User: The target is a CspA-family cold shock protein from Rhodobacterales, possibly just one domain of it: MLGLVLWFNPEARVGMIWCDDQGPLAFLAPEVDLPHGREALDCGDQITFSVEMRDDVRYVRDVLSVTSAMGATDPREILAGYHSTREAESHLSIVA

The starting binder is a nanobody: QVQLVESGGGLVQAGGSLRLSCAASGYTDSIVYMGWFRQAPGKEREGVAAMSLEKGLKLYADSVKGRFTISRDKGKNTVYLQMDSLKPEDTATYYCAAGTLDSDGTLSQHWGQGTQVTVSS

The two are predicted to dock like this:
């Protein structure tokens, strides 16, 4: 499943994912490992992930990949449009 | 305890506009995002738009991109959905949603009662 990070708290290591099926948001719990030794996600990152349902709440099970906006400069319109157009062009979009 | 109250729904002709409001009250300083979902009869509830409150990131369903705009009232936990160029397929009950992070790191999702939007052809 493809999604966009709506919000992430790096201290608590929890977050919310906007899912490409437009269904429930997915909770990212602290025990979920991020790929390539990442310790955090940022708002607007695109992730590929698997989900599971617990008590009618959608949870992230595995994060398979992370595509981030380029972080060295702040061309936010270009970065958001560039990444969301390529990775989220199915049915998700970012407006910064 | 967070309470969400939607307003602004109604009947409108295709091509018209409506503005929905969602006011959050109660313990609102734990709110980390707010958004809008909708459910048409016989369909599953679907995401429409969401916004992170600290960073201001806005996300939209492709079906509403370019027509709907989510925004917030600065200094209050009120979000709006400006709906322009409305189509009959936008007819649904629109629900406000909010996510809260409490002091022990528990995420919770809260829903309003919903407001009806009906778009006539």
């Amino acid at each position: 499943m493809l999604g966009l990070v709506l919000w992430f708290n790096p201290e608590a290591r929890v977050g919310m994912i906007w899912c490409d099926d437009q269904g429930p948001l997915a909770f990212l719990a602290p025990e979920v490992d991020l790929p390539h030794g990442r310790e955090a996600l940022d708002c607007g990152d695109q992730i590929t992930f698997s989900v599971e349902m617990r008590d009618d709440v959608r949870y992230v099970r595995d994060v398979l990949s992370v595509t981030s906006a380029m972080g060295a400069t702040d061309p936010r319109e270009i970065l958001a449009g560039y990444h969301s157009t390529r990775e989220a062009e199915s049915h998700l979009s970012i407006v910064a | 305890q967070v309470q969400l109250v939607e307003s602004g729904g109604g009947l409108v002709q295709a091509g018209g506009s409506l503005r929905l409001s969602c006011a959050a009250s109660g313990y609102t300083d734990s709110i980390v995002y707010m958004g809008w979902f909708r459910q048409a009869p016989g369909k599953e509830r679907e995401g429409v738009a969401a916004m992170s409150l600290e960073k201001g990131l806005k996300l939209y369903a492709d079906s509403v991109k370019g027509r709907f705009t989510i925004s917030r009232d600065k200094g209050k936990n009120t979000v709006y959905l400006q709906m322009d160029s409305l189509k009959p397929e936008d007819t649904a009950t629109y629900y406000c949603a909010a996510g809260t992070l409490d002091s022990d790191g528990t995420l919770s999702q809260h829903w309003g009662q919903g407001t009806q939007v009906t778009v006539s052809s």

Where do they meet?

Model: The site spans the target's strand residues L4, L6, W7, M16, W18 and F27, plus loop residues such as Q22, L25, C43 and V95. The nanobody, numbered sequentially along its chain, uses all three CDRs and part of its framework. All structures and binding outcomes here are computed, not measured.

User: The first round makes two replacements in CDR2, S52N and L59F. What happens?

Model: The pair is predicted to be very helpful, and both are carried forward. S52 only grazes the target, whereas N52 hydrogen-bonds to the target's L6 backbone and rests against C43. F59 keeps leucine's contacts with target L4, L6 and W18, trading I94 for V5 and C43. An amide suits an exposed backbone and a ring suits a hydrophobic patch, but this round cannot divide the credit.

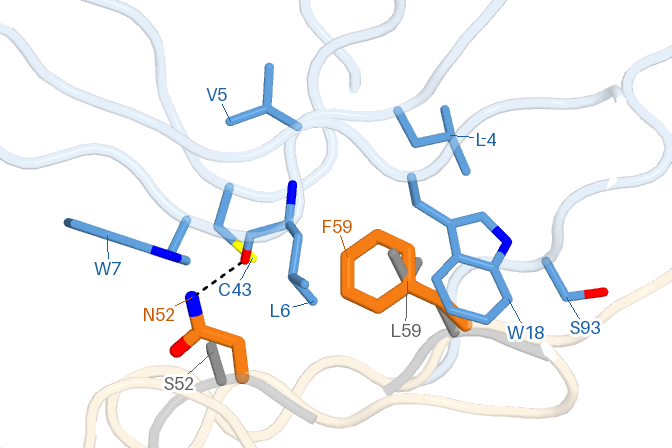
S52N and L59F, with old side chains gray, new ones orange, and target residues including L4, L6, W18 and C43 blue. Here and below, any dashes link polar atoms that lie close in one sampled model; the text counts only contacts that most of the models share.

User: What about K58H in CDR2 with G105A in CDR3?

Model: Together they are predicted to be harmless but bring no gain, so neither is kept. H58, like lysine, touches target V95 and pairs with it backbone to backbone, a bond that needs no particular side chain. Position 105 still just brushes target A12.

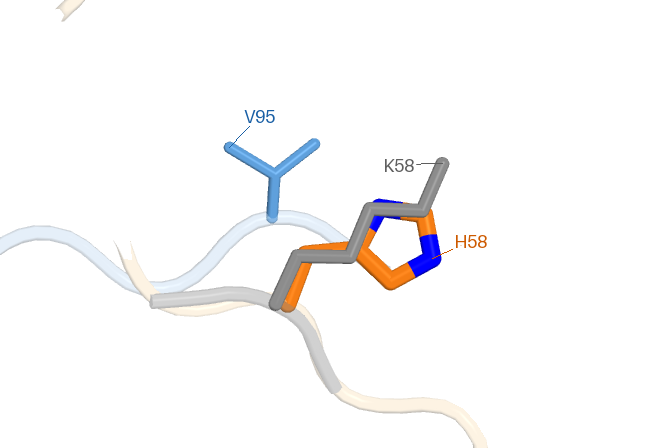
K58H beside target V95.

User: And A50S with G56S, both in CDR2?

Model: This pair is predicted to be very harmful. S50 meets target L6 and W18 as alanine does, and position 56 still skims V95, so the contacts don't explain it. A hydroxyl may be unwelcome against those nonpolar residues, or the loop may need its glycine.

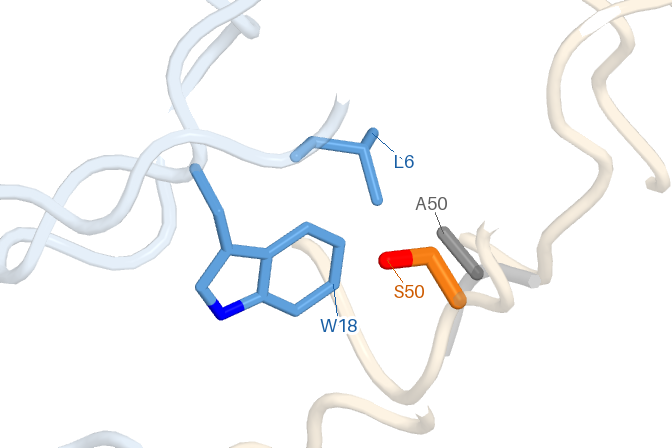
A50S beside target L6 and W18.

User: How does L107E in CDR3 fare?

Model: It is predicted to be helpful and joins S52N and L59F in the best design so far. Glutamate keeps leucine's contacts with target W7 and F27 but gives up M16, while the binder's L101 gains target V14. No salt bridge appears, so the reason is uncertain. Perhaps its methylenes cover the rings while its charge stays in water.

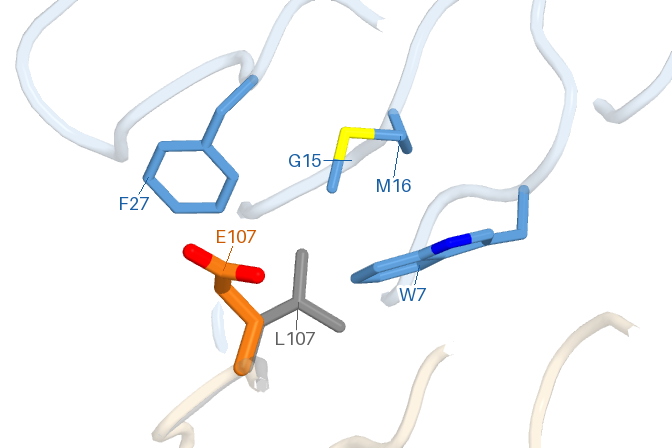
L107E with target W7, M16 and F27.

User: What comes of K58V with F59L in CDR2?

Model: The combination is predicted to be harmful. The pose shifts, position 58 loses its faint touch on target V95, and L59 holds L4, L6 and W18 without phenylalanine's reach to V5, C43 and G44. Either replacement could be responsible.

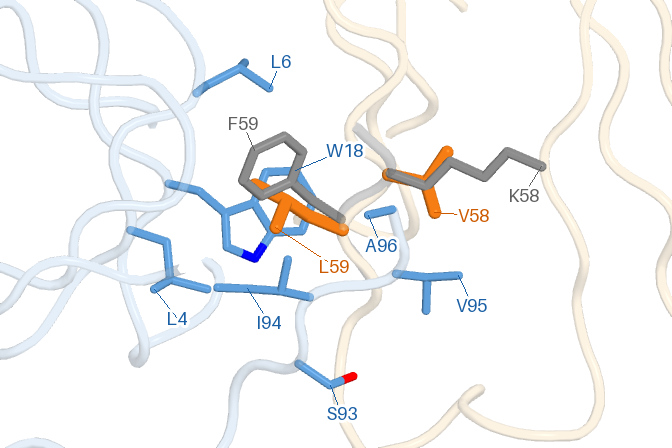
K58V and F59L near target L4, L6, W18 and V95.

User: And F59L alone?

Model: By itself it is also predicted to be harmful. The same contacts with target V5, C43 and G44 disappear, and the binder's E107 leaves target W7. Leucine is hydrophobic too, so the ring's advantage probably lies in its breadth and shape.

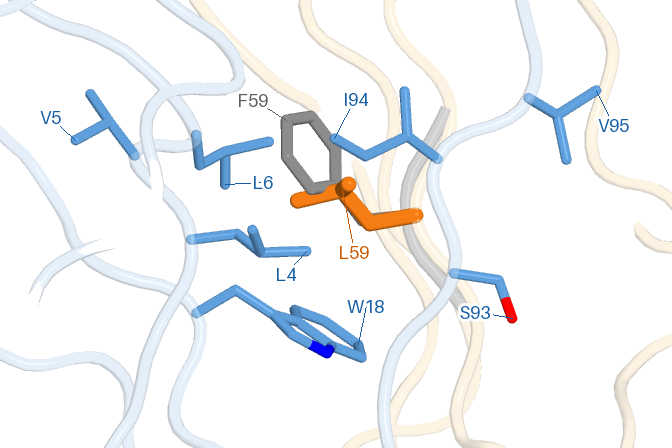
F59L with target L4, V5, L6 and W18.

User: What does G105F do in CDR3?

Model: It is predicted to be harmful. Glycine sits lightly by target A12 and V14, while phenylalanine presses on the target's V14, F27, A29 and Y59. But the pose shifts, the binder's L101 loses target V14, and E107 loses W7 and F27. The ring seems to win its contacts at its neighbours' expense.

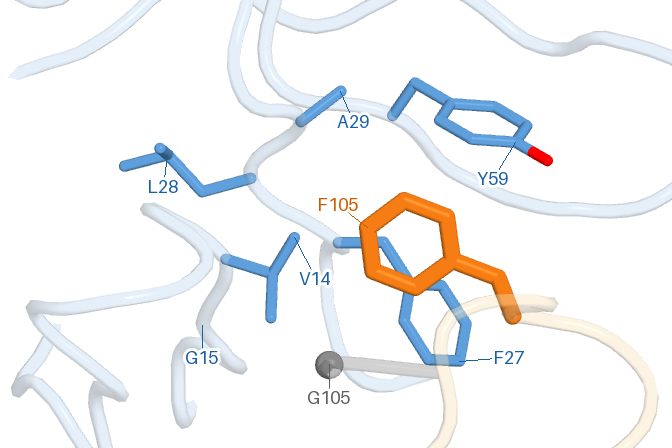
G105F near target V14, F27, A29 and Y59, with the old binder laid onto the new pose.

User: What about N52D in CDR2?

Model: That replacement is predicted to be very harmful. Aspartate still touches target C43, but the hydrogen bond to the L6 backbone is gone, and the binder's K55 comes off C43. Asparagine can donate a hydrogen bond and the similarly shaped, charged aspartate cannot, which suggests the target needs a donor here.

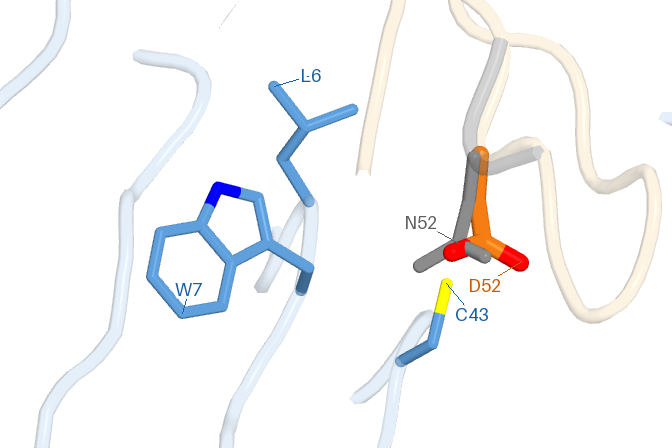
N52D beside target L6, W7 and C43.

User: How does Y33L in CDR1 turn out?

Model: It is predicted to be strongly harmful. Tyrosine spans target L6, W7 and L25; leucine keeps the first two but swaps L25 for M16. The pose moves, and although the binder's E54 gains a hydrogen bond to target W7, F59 loses V5 and E107 loses W7. The long, flat ring probably helps set how the nanobody sits.

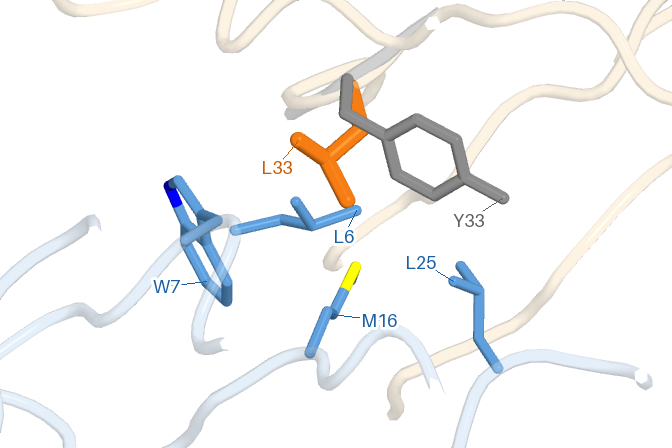
Y33L with target L6, W7, M16 and L25, the old binder laid onto the new pose.

User: And G105V in CDR3?

Model: Valine is predicted to be harmful here. It reaches the target's F27, V57 and Y59, far more than glycine's light touch, but again the binder's L101 loses V14 and E107 loses both aromatic partners. Since alanine is tolerated alongside K58H, the likely problem is anything bulkier.

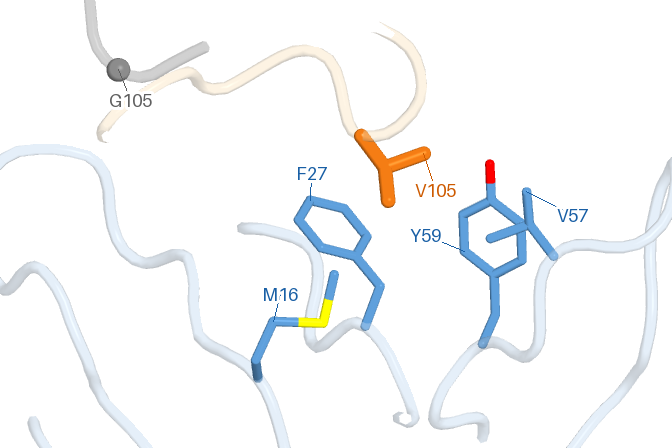
G105V near target F27, V57 and Y59, with the old binder laid onto the new pose.

User: What happens with F59G in CDR2?

Model: This is predicted to be very harmful. No reliable binding arrangement emerges, so there are no new contacts to compare. Removing the ring presumably leaves the patch around target L4, L6 and W18 uncovered, a greater loss than shrinking it to leucine.

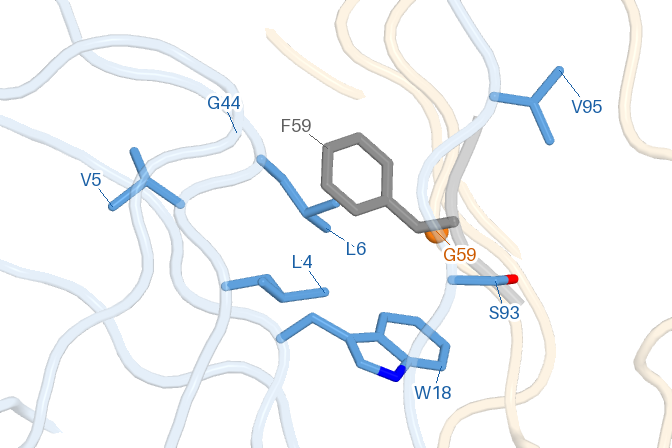
F59G with target L4, V5, L6 and W18.

User: And N52L in the same loop?

Model: It is predicted to be very harmful, and the nanobody cannot be placed with confidence. Leucine is close to asparagine in size but cannot hydrogen-bond to the target's L6 backbone through its side chain. As with aspartate, the missing donor is a plausible cause.

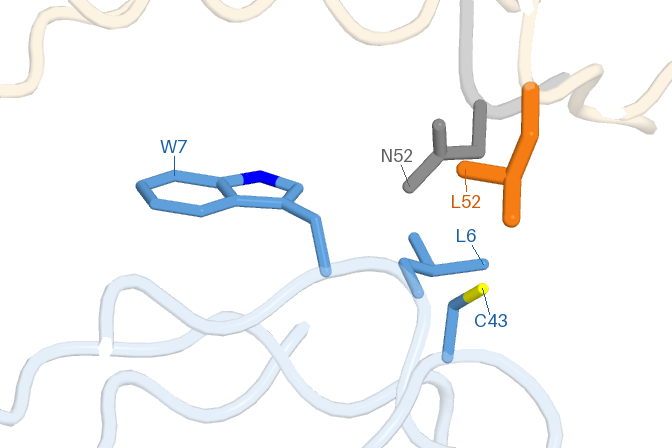
N52L near target L6, W7 and C43.

User: What does L57I in CDR2 do?

Model: The swap is predicted to be harmful. Leucine touches target C43 and A96, and isoleucine only C43. Branching nearer the backbone may keep it from bridging the two.

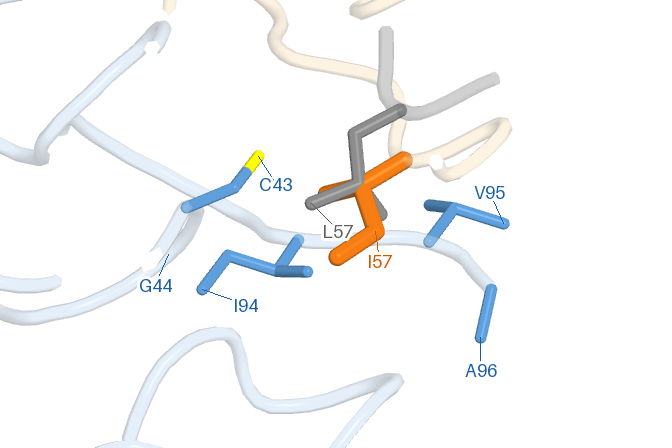
L57I with target C43 and A96.

User: How about A50G, also in CDR2?

Model: Losing that methyl is predicted to be very harmful, leaving no trustworthy pose. Alanine lies against target W18, so glycine may open a gap or loosen the binder's backbone. This shows that position 50 is sensitive, though it doesn't prove serine is at fault in the earlier pair.

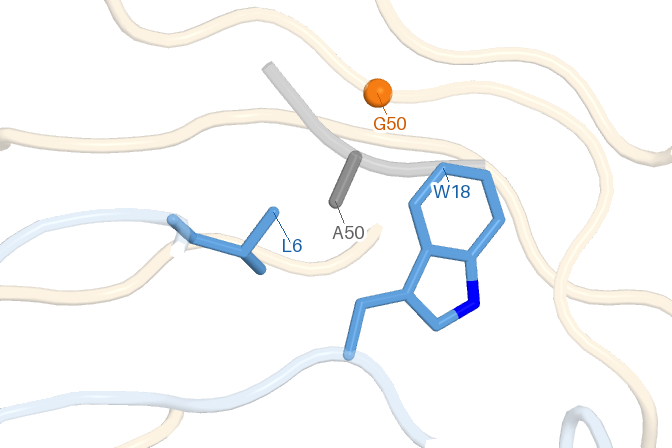
A50G beside target L6 and W18.

User: What follows from G56P in that loop?

Model: Proline is predicted to be harmful. Glycine grazes target A96 and proline grazes V95 and A96, so the contacts say little. Proline may restrict a backbone shape that glycine adopts easily.

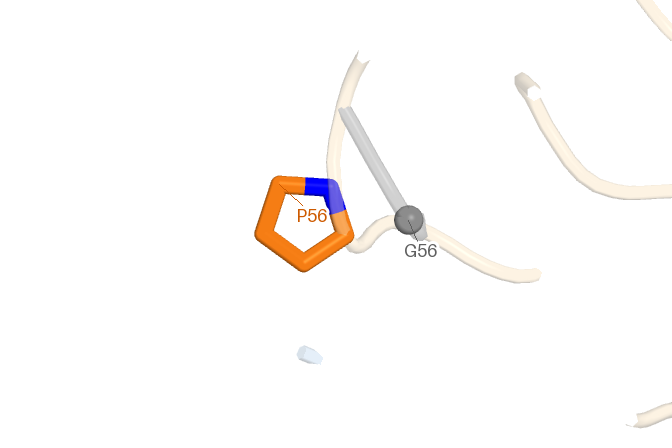
G56P, with no target residue close enough to be drawn.

User: And L101V in CDR3?

Model: It is predicted to be harmful. Leucine covers target W7, N9 and V14, while the shorter valine reaches only W7. The pose shifts, and the binder's Y33 and E107 both lose W7, so leucine's length seems to support the packing around that tryptophan.

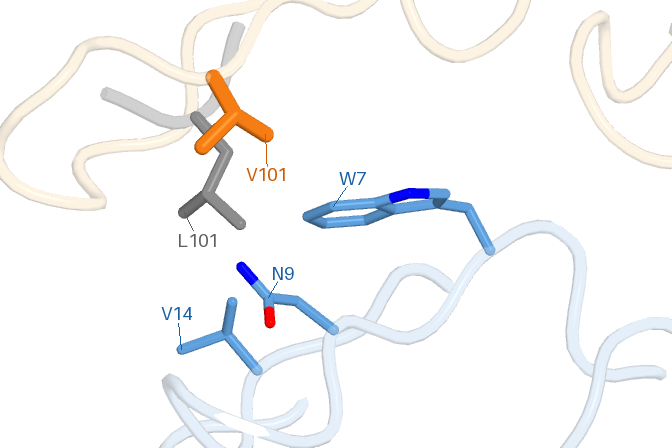
L101V with target W7, N9 and V14.

User: Which design is best overall?

Model: The one carrying S52N, L59F and L107E, which has a confidently modelled interface and is predicted to bind far better than the start.

Its sequence is: QVQLVESGGGLVQAGGSLRLSCAASGYTDSIVYMGWFRQAPGKEREGVAAMNLEKGLKFYADSVKGRFTISRDKGKNTVYLQMDSLKPEDTATYYCAAGTLDSDGTESQHWGQGTQVTVSS

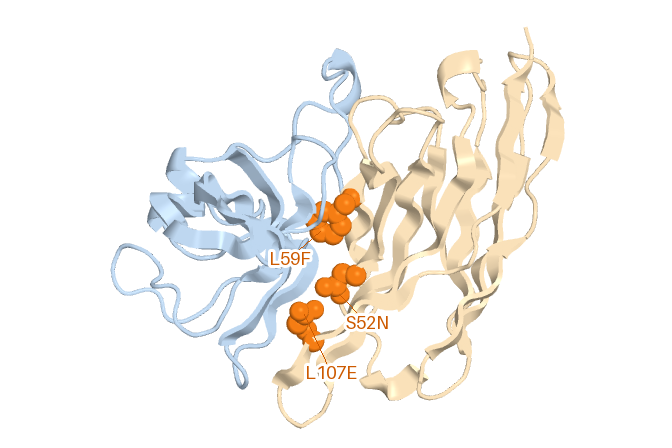
The final complex, target pale blue and binder pale orange, with side chains that differ from the start as orange spheres.

User: So what does this target want from a binder?

Model: The predictions favor close hydrophobic cover around the target's L6, W7 and W18, with one well-placed polar bond. In the binder's CDR2, that means phenylalanine at 59 across the L4, L6 and W18 patch, asparagine at 52 bonding to the L6 backbone, alanine at 50 against W18, and leucine at 57 between C43 and A96.

Around target W7, they favor the binder's tyrosine at 33, leucine at 101, and glutamate over leucine at 107. The framework adds F37 against target L25 and a backbone bond from G47 to target Q22, though neither position is varied.

They disfavor smaller side chains at binder positions 33, 50, 59 and 101, aspartate or leucine at 52, isoleucine at 57, and proline at 56. They also favor keeping 105 small, because the contacts that bulk adds there come with losses at W7, V14 and F27 for the neighbouring binder residues.